The binder covers a patch of helices and loops on the oxidative damage protection protein from Acidobacteriota, where exposed hydrophobic side chains lie among polar groups and accessible backbone. It is a 93-residue minibinder that meets this surface mainly through its fourth strand and second helix.

Target sequence: MNGATVACARCGRSGAPALAKAPVPGPLGVEIRARVCSECWAEWRSVEVMAINELRLNFMDPSAQDILAAEMRRFLGLDGAPGTEPEKNPDPR

Starting binder: HDPDYTLSFWAKKLPDGTYKAAIIVYSKKKRKALYLVEVKGKIRVYVKKNVKSPEAVADELAIPMSEKEFKKFKKNYLKNRDYFLSLGKRQLN

Structure prediction before any mutation:
């Protein structure tokens, strides 16, 4: 049952439907669950493949995952948000 | 909990000594797959529905590469397996 709500950083609704669980591993996932509604997360999912293809990422380069995470944060309205984790491995697990 | 998803590395050596390869995340239950192939040193991502044979679709999508490029692509897979599985799970859900 998805009764929980969230004040969504992207769409601005104060009673938007919450995600049932963190949608990605790690601190970014915790932040997304706390600050982004399920509908805005679904919008990111719908464009993520296109974003990867447009960025022409080389995943041999360790910065590729950081680049994608930064694009995700920008898309979801999380730029400059509190809760940034110390950088040791930006792996989304 | 999602035990349905499998991550695999598909490869085929061609008669001229080049290789086709793809990284595949497959959901047999949902009959959907996410494919990562390499085009000119960059990753290209595809999501396909109604997939009966993930290997046949990989063969259609993959572009032949040199043995040197193949070894680099395989190393990329091995280094980033957790990320590719996570990407596939969220895209095929």
């Amino acid at each position: 049952m998805n009764g929980a709500t969230v004040a969504c950083a992207r769409c601005g609704r104060s009673g938007a439907p919450a995600l049932a669980k963190a949608p990605v591993p790690g601190p970014l996932g915790v932040e997304i669950r706390a600050r982004v509604c399920s509908e805005c997360w679904a919008e990111w999912r719908s464009v993520e493949v296109m974003a990867i293809n447009e960025l022409r990422l080389n995943f041999m380069d360790p910065s590729a995952q950081d680049i994608l995470a930064a694009e995700m944060r920008r898309f979801l309205g999380l730029d400059g948000a509190p809760g940034t984790e110390p950088e040791k491995n930006p792996d989304p697990r | 909990h999602d035990p349905d998803y499998t991550l695999s590395f598909w490869a085929k050596k061609l008669p001229d000594g080049t290789y086709k390869a793809a990284i595949i995340v497959y959901s047999k239950k949902k009959r959907k797959a996410l494919y990562l192939v390499e085009v000119k040193g960059k990753i290209r991502v595809y999501v396909k529905k109604n997939v009966k044979s993930p290997e046949a679709v990989a063969d259609e999508l993959a572009i032949p590469m040199s043995e040197k490029e193949f070894k680099k692509f395989k190393k990329n897979y091995l280094k980033n397996r957790d990320y590719f599985l996570s990407l596939g799970k969220r895209q095929l859900n």

All structures and effects described here are computed, with each outcome resting on how a prediction model rates the interface and none on measurement. Each variant carries one or more binder substitutions and is compared with the incumbent, the best design so far, from which it is made.

## Variant 1: positions 83 and 91

Are Tyr83Ile and Gln91Tyr together a gain-of-affinity change?

Result: No, predicted affinity falls sharply.

In the incumbent's second helix, Tyr83 rests against target Phe59, Gln65 and Leu68, while Gln91 touches target Val49 and hydrogen-bonds to Glu48 and the Arg45 backbone. The variant cannot be placed reliably on the target, so its contacts are unknown, and neither substitution can be blamed alone.

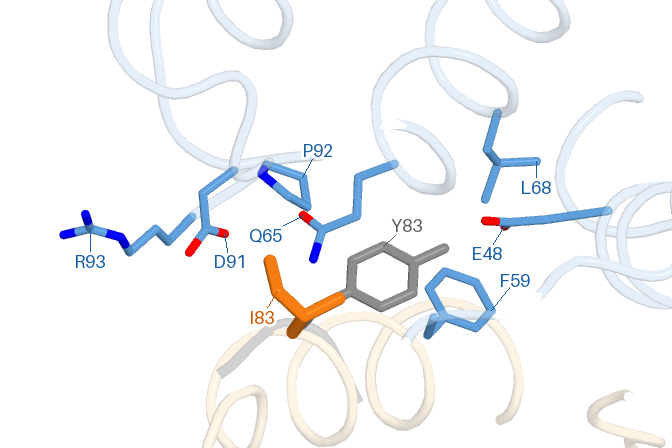
Tyr83Ile is laid onto the earlier pose near target Phe59, Gln65 and Leu68, with the old side chain gray, the new one orange and target residues blue. Here and below, any dashes link polar atoms that lie close in one sampled model; a bond that most other predictions lack is treated as absent in the text.

## Variant 2: positions 83 and 86

Do Tyr83Phe and Ser86Asn weaken the interaction between the binder and the target?

Result: No, the modelled interaction tightens greatly, and both are carried forward.

Phe83 keeps the tyrosine's contacts with target Phe59, Gln65 and Leu68. One helical turn along, Asn86 settles against target Pro25, which serine only grazes. Shedding a hydroxyl may suit the largely hydrophobic patch, and the longer asparagine may fit the proline's loop better, but their contributions cannot be separated.

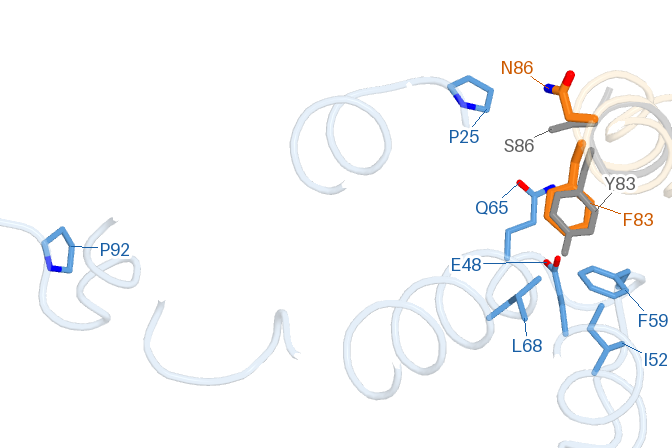
Tyr83Phe and Ser86Asn are shown with target Pro25, Phe59, Gln65 and Leu68.

## Variant 3: position 80

Does binding to the target get worse or better with Asn80Leu?

Result: Worse, according to the prediction.

The incumbent's Asn80, in the second helix, hydrogen-bonds to target Gln65. Leucine has no side-chain donor or acceptor and leans on target Phe59 instead. The added hydrophobic contact apparently does not repay the lost bond.

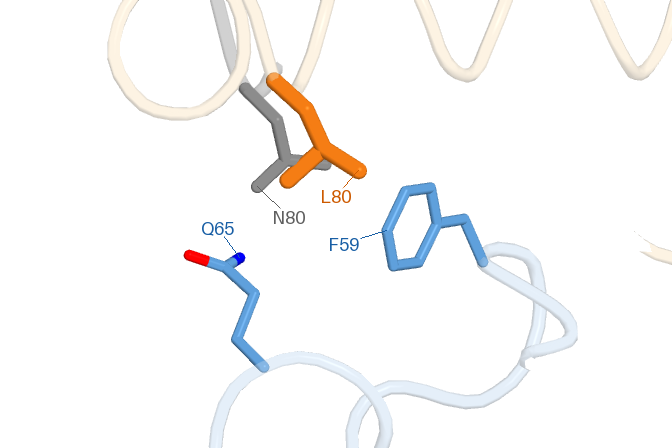
Asn80Leu is shown with target Phe59 and Gln65.

## Variant 4: position 84

Is Phe84Tyr a gain-of-affinity substitution?

Result: No, predicted affinity is about the same, and the incumbent keeps Phe84.

Either ring reaches from the second helix to target Phe59. Elsewhere, binder Asn76 loses its packing against Phe59, and binder Lys42 comes close to target Arg56, another positive charge. These shifts bring little net change.

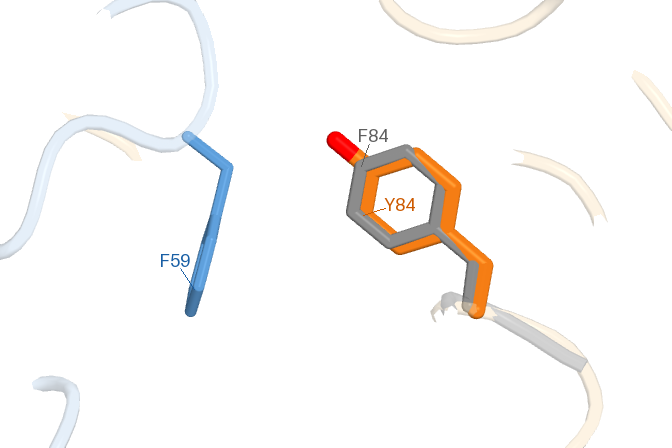
Phe84Tyr is shown beside target Phe59.

## Variant 5: positions 73 and 91

Do Phe73Trp and Gln91Arg weaken the interaction?

Result: Yes, they are predicted to weaken it severely.

Both sit in the second helix, where Phe73 has no consistent target contact and Gln91 bonds to target Glu48 and the Arg45 backbone. No dependable complex emerges for the variant. Arginine might be expected to pair with Glu48, but it is longer than glutamine and lacks its amide. That could be the trouble, as could the bulkier tryptophan.

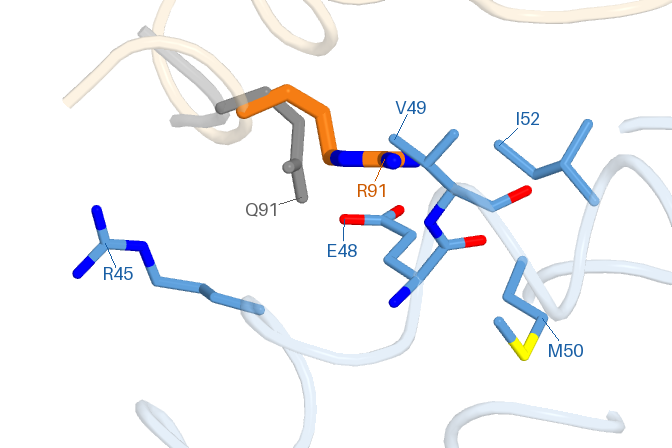
Gln91Arg is laid onto the earlier pose near target Arg45, Glu48 and Val49.

## Variant 6: position 43

Is binding worse or better with the Ile43Thr variant?

Result: Better, by the model's estimate, and this variant becomes the incumbent.

Like isoleucine, threonine in the fourth strand pairs backbone to backbone with target Leu57 and lies against Phe59. It also adds a hydrogen bond to the Phe59 backbone, so it probably helps by keeping a branched shape while supplying a hydroxyl. Elsewhere, the backbone of binder Gly41 gains a bond to target Asn58, and binder Phe73 meets target Met60. Binder Asn76 trades packing against Phe59 for a bond to its backbone.

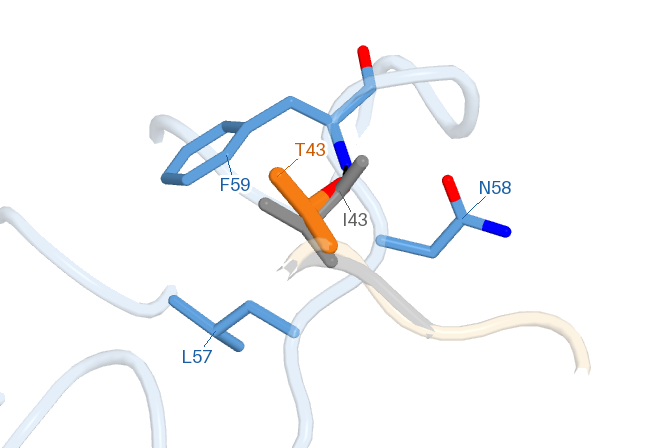
Ile43Thr is shown with target Leu57, Asn58 and Phe59.

## Variant 7: position 44

Does Arg44Glu bring a gain in affinity?

Result: No, computed affinity is essentially unchanged, and Arg44 stays.

At this fourth-strand position, arginine and glutamate alike only brush target Asn53. So little contact probably explains why even a reversal of charge is tolerated.

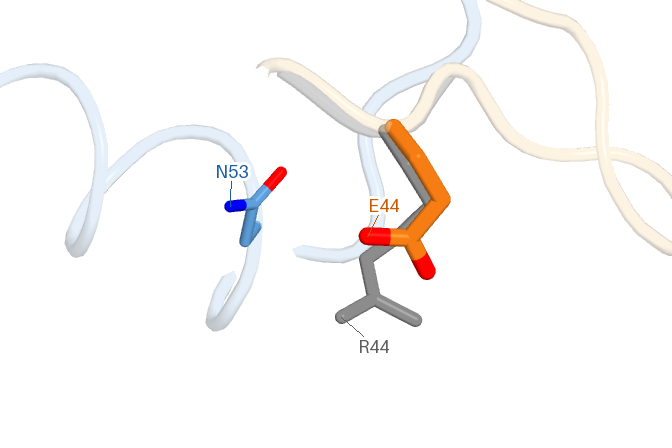
Arg44Glu is shown beside target Asn53.

## Variant 8: positions 43 and 45

Do Thr43Leu and Val45His loosen the binder's hold on the target?

Result: Yes, the predicted interaction is far weaker.

In the incumbent's fourth strand, Val45 nestles against target Val49 and Ile52, and its backbone bonds to Asn53. The variant's position on the target is too uncertain to read contacts from. Leucine lacks the hydroxyl of Thr43, and histidine is larger and more polar than valine, so either or both could be responsible.

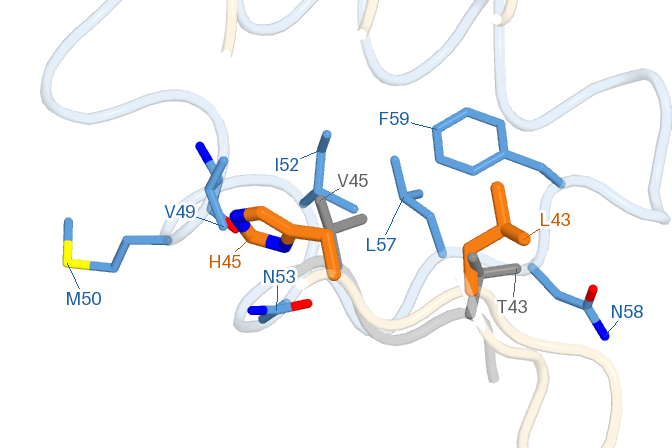
Thr43Leu and Val45His are laid onto the earlier pose near target Val49, Ile52, Leu57 and Phe59.

## Variant 9: position 45

Can you tell whether binding gets worse or better with Val45Thr?

Result: Worse, the prediction suggests.

Threonine is close to valine in shape and preserves both the contact with target Val49 and the backbone bond to Asn53, but it loses Ile52. Exchanging a methyl for a hydroxyl probably makes a poorer match to this hydrophobic part of the target helix.

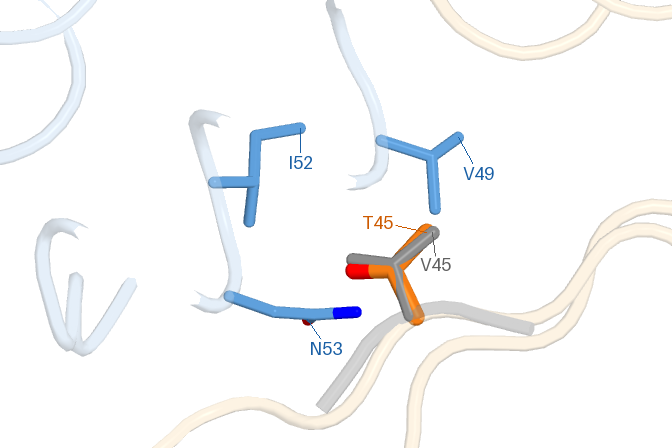
Val45Thr is shown with target Val49, Ile52 and Asn53.

## Variant 10: position 80

Is Asn80Gln a gain-of-affinity substitution?

Result: No, modelled affinity stays about level, and Asn80 is retained.

Glutamine keeps the hydrogen bond to target Gln65 and adds one to the Phe59 backbone, while binder Arg44 now rests on target Asn53. The extra contacts bring no clear benefit. Taken with Asn80Leu, this suggests that an amide able to reach Gln65 matters more than its exact length.

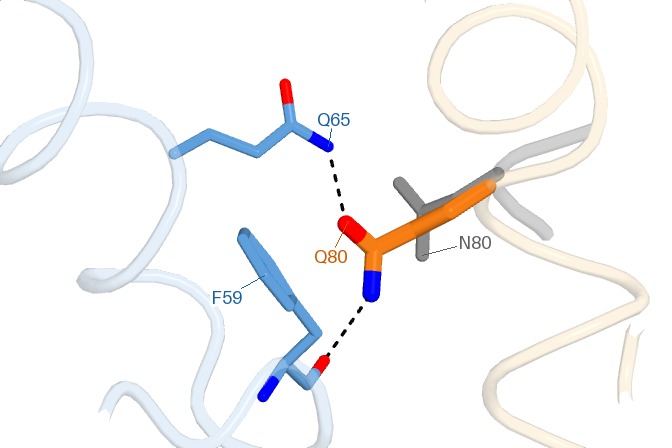
Asn80Gln is shown with target Phe59 and Gln65.

## Variant 11: position 87

Does Leu87His weaken the interaction between the binder and the target?

Result: Yes, the computed interaction weakens greatly.

Leu87 projects from the second helix onto target Glu48 and Ile52. With histidine, the model finds no trustworthy arrangement of the two proteins. A flat, polar ring is plausibly a poor replacement for leucine's branched hydrocarbon next to Ile52.

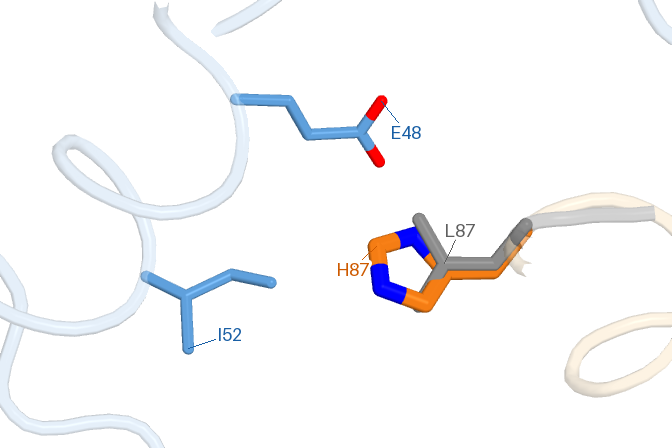
Leu87His is shown with target Glu48 and Ile52.

## Variant 12: position 84

Does binding get worse or better with Phe84Tyr, made this time in the incumbent carrying Thr43?

Result: Better, as predicted here, and Tyr84 is carried forward.

Tyrosine lies against target Phe59 just as phenylalanine does, so the contacts do not explain the gain. The same substitution is neutral in variant 4, where the binder has Ile43. Its effect may depend on that background, although variation between predictions could also contribute.

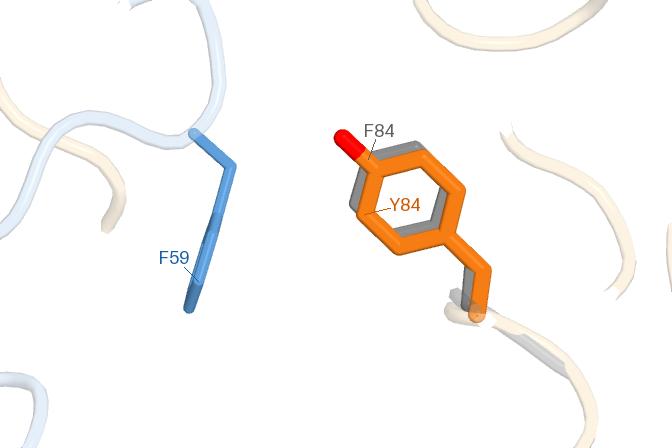
Phe84Tyr is shown beside target Phe59.

## Variant 13: positions 36 and 45

Do Leu36Val and Val45Phe together raise affinity?

Result: No, they greatly reduce predicted affinity.

Leu36 reaches target Phe59 from the third strand, whereas the shorter valine makes no lasting contact. Phe45 keeps target Ile52 and the backbone bond to Asn53 but exchanges Val49 for Phe59. Binder Leu87 gains contact with target Glu48, yet binder Tyr84 comes off Phe59, and binder Arg90 loses its packing against target Val24 and Glu48. The large ring may shift the interface, though its effect is mixed with that of shortening Leu36.

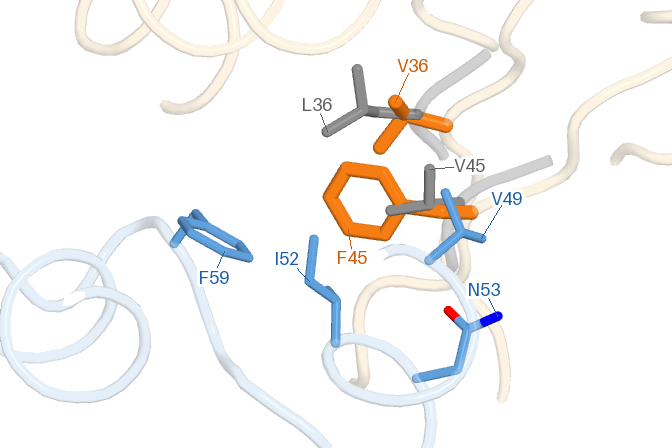
Val45Phe and Leu36Val are shown with target Val49, Ile52, Asn53 and Phe59.

## Variant 14: position 45

Does Val45Gln weaken the interaction?

Result: Yes, it is expected to be much weaker.

Valine offers a compact hydrophobic surface to target Val49 and Ile52, and the glutamine variant yields no reliable binding geometry. Glutamine is both polar and longer, which may be why it costs more than threonine does here.

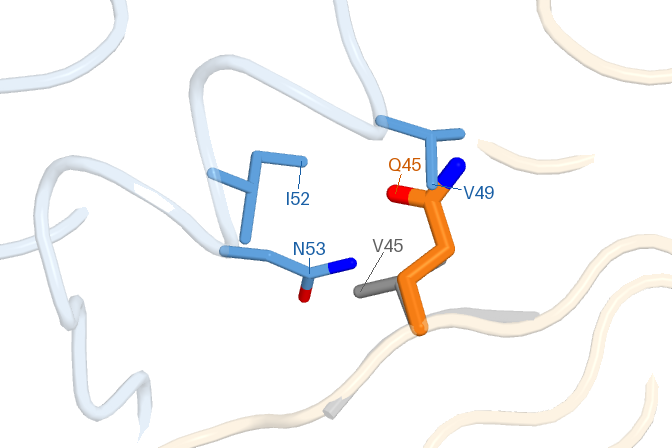
Val45Gln is laid onto the earlier pose near target Val49, Ile52 and Asn53.

## Variant 15: position 86

Is binding to the target worse or better with Asn86Tyr?

Result: Far worse, in the prediction.

In the current incumbent, Asn86 in the second helix touches target Pro25 and hydrogen-bonds to the Pro23 backbone. Tyrosine spreads across Pro23, Val24 and Pro25 but gives up that bond. This target loop seems better served by a small polar partner than by broader contact with a ring.

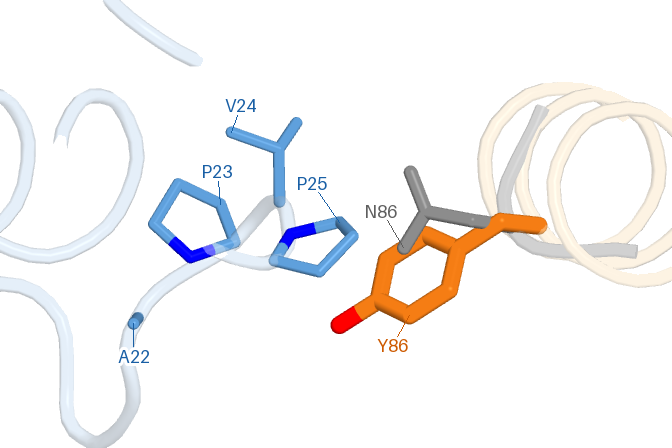
Asn86Tyr is shown with target Pro23, Val24 and Pro25.

## Variant 16: positions 45 and 72

Are Val45Tyr and Lys72Tyr a gain-of-affinity pair?

Result: No, computed affinity drops steeply.

Tyr72, in the second helix, contacts target Met60 as lysine does. Tyr45 lies against target Ile52 and Phe59, losing Val49 and the backbone bond to Asn53. Binder Leu36, Glu38 and Gly41 also lose their respective contacts with target Phe59, Met60 and Asn58. In return, binder Asn80 bonds to the Phe59 backbone and binder Leu87 meets target Glu48. Crowding at position 45 is a plausible cause, but a contribution from Tyr72 cannot be excluded.

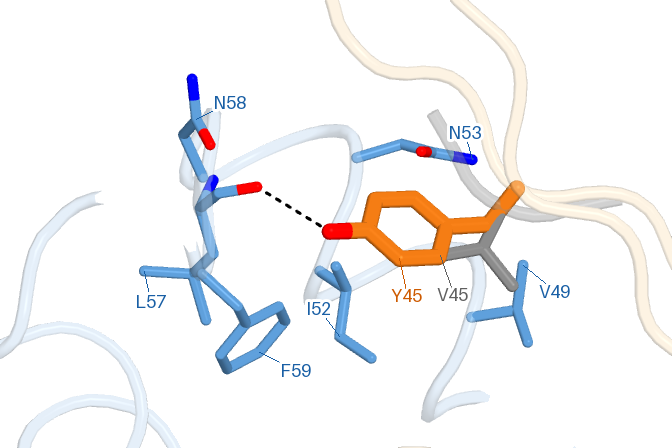
Val45Tyr is shown with target Val49, Ile52, Asn53 and Phe59.

## The resulting design

The best design overall is variant 12, which carries Ile43Thr, Tyr83Phe, Phe84Tyr and Ser86Asn. Its interface is modelled with confidence, and its predicted binding is far better than that of the starting binder.

Final binder: HDPDYTLSFWAKKLPDGTYKAAIIVYSKKKRKALYLVEVKGKTRVYVKKNVKSPEAVADELAIPMSEKEFKKFKKNYLKNRDFYLNLGKRQLN

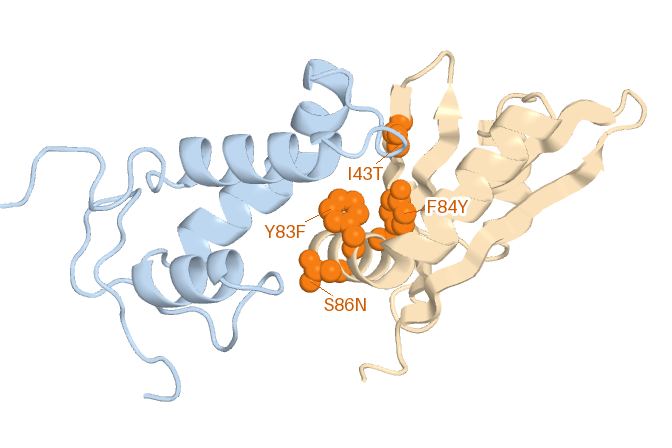
The whole final complex is shown with the target pale blue, the binder pale orange and the side chains that differ from the start as orange spheres.

## What this target wants from a binder

The predictions favor a binder that surrounds target Phe59 with hydrophobic side chains while hydrogen-bonding to the backbone of its loop. Binder Leu36, Phe83 and Tyr84 supply the packing, with tyrosine outperforming phenylalanine at 84 only in the Thr43 background. Binder Thr43 and Asn76 supply bonds to that backbone.

Against target Val49 and Ile52, the predictions favor aliphatic side chains, with valine at binder position 45 and leucine at 87. They favor amides at binder position 80, where asparagine or glutamine reaches target Gln65, and at 86, where asparagine meets the Pro23 backbone. Binder Arg90 forms a salt bridge with target Glu48, and binder Gln91 hydrogen-bonds to it, though neither is tested alone. Binder position 44 tolerates either charge.

The predictions argue against polar replacements at binder position 45, leucine at 80, tyrosine at 86 and histidine at 87. Rings at 45 and larger residues at 91 also look risky, although they appear only alongside other substitutions. Added contact is not enough in itself: at both 80 and 86, trading a hydrogen bond for more packing lowers predicted affinity.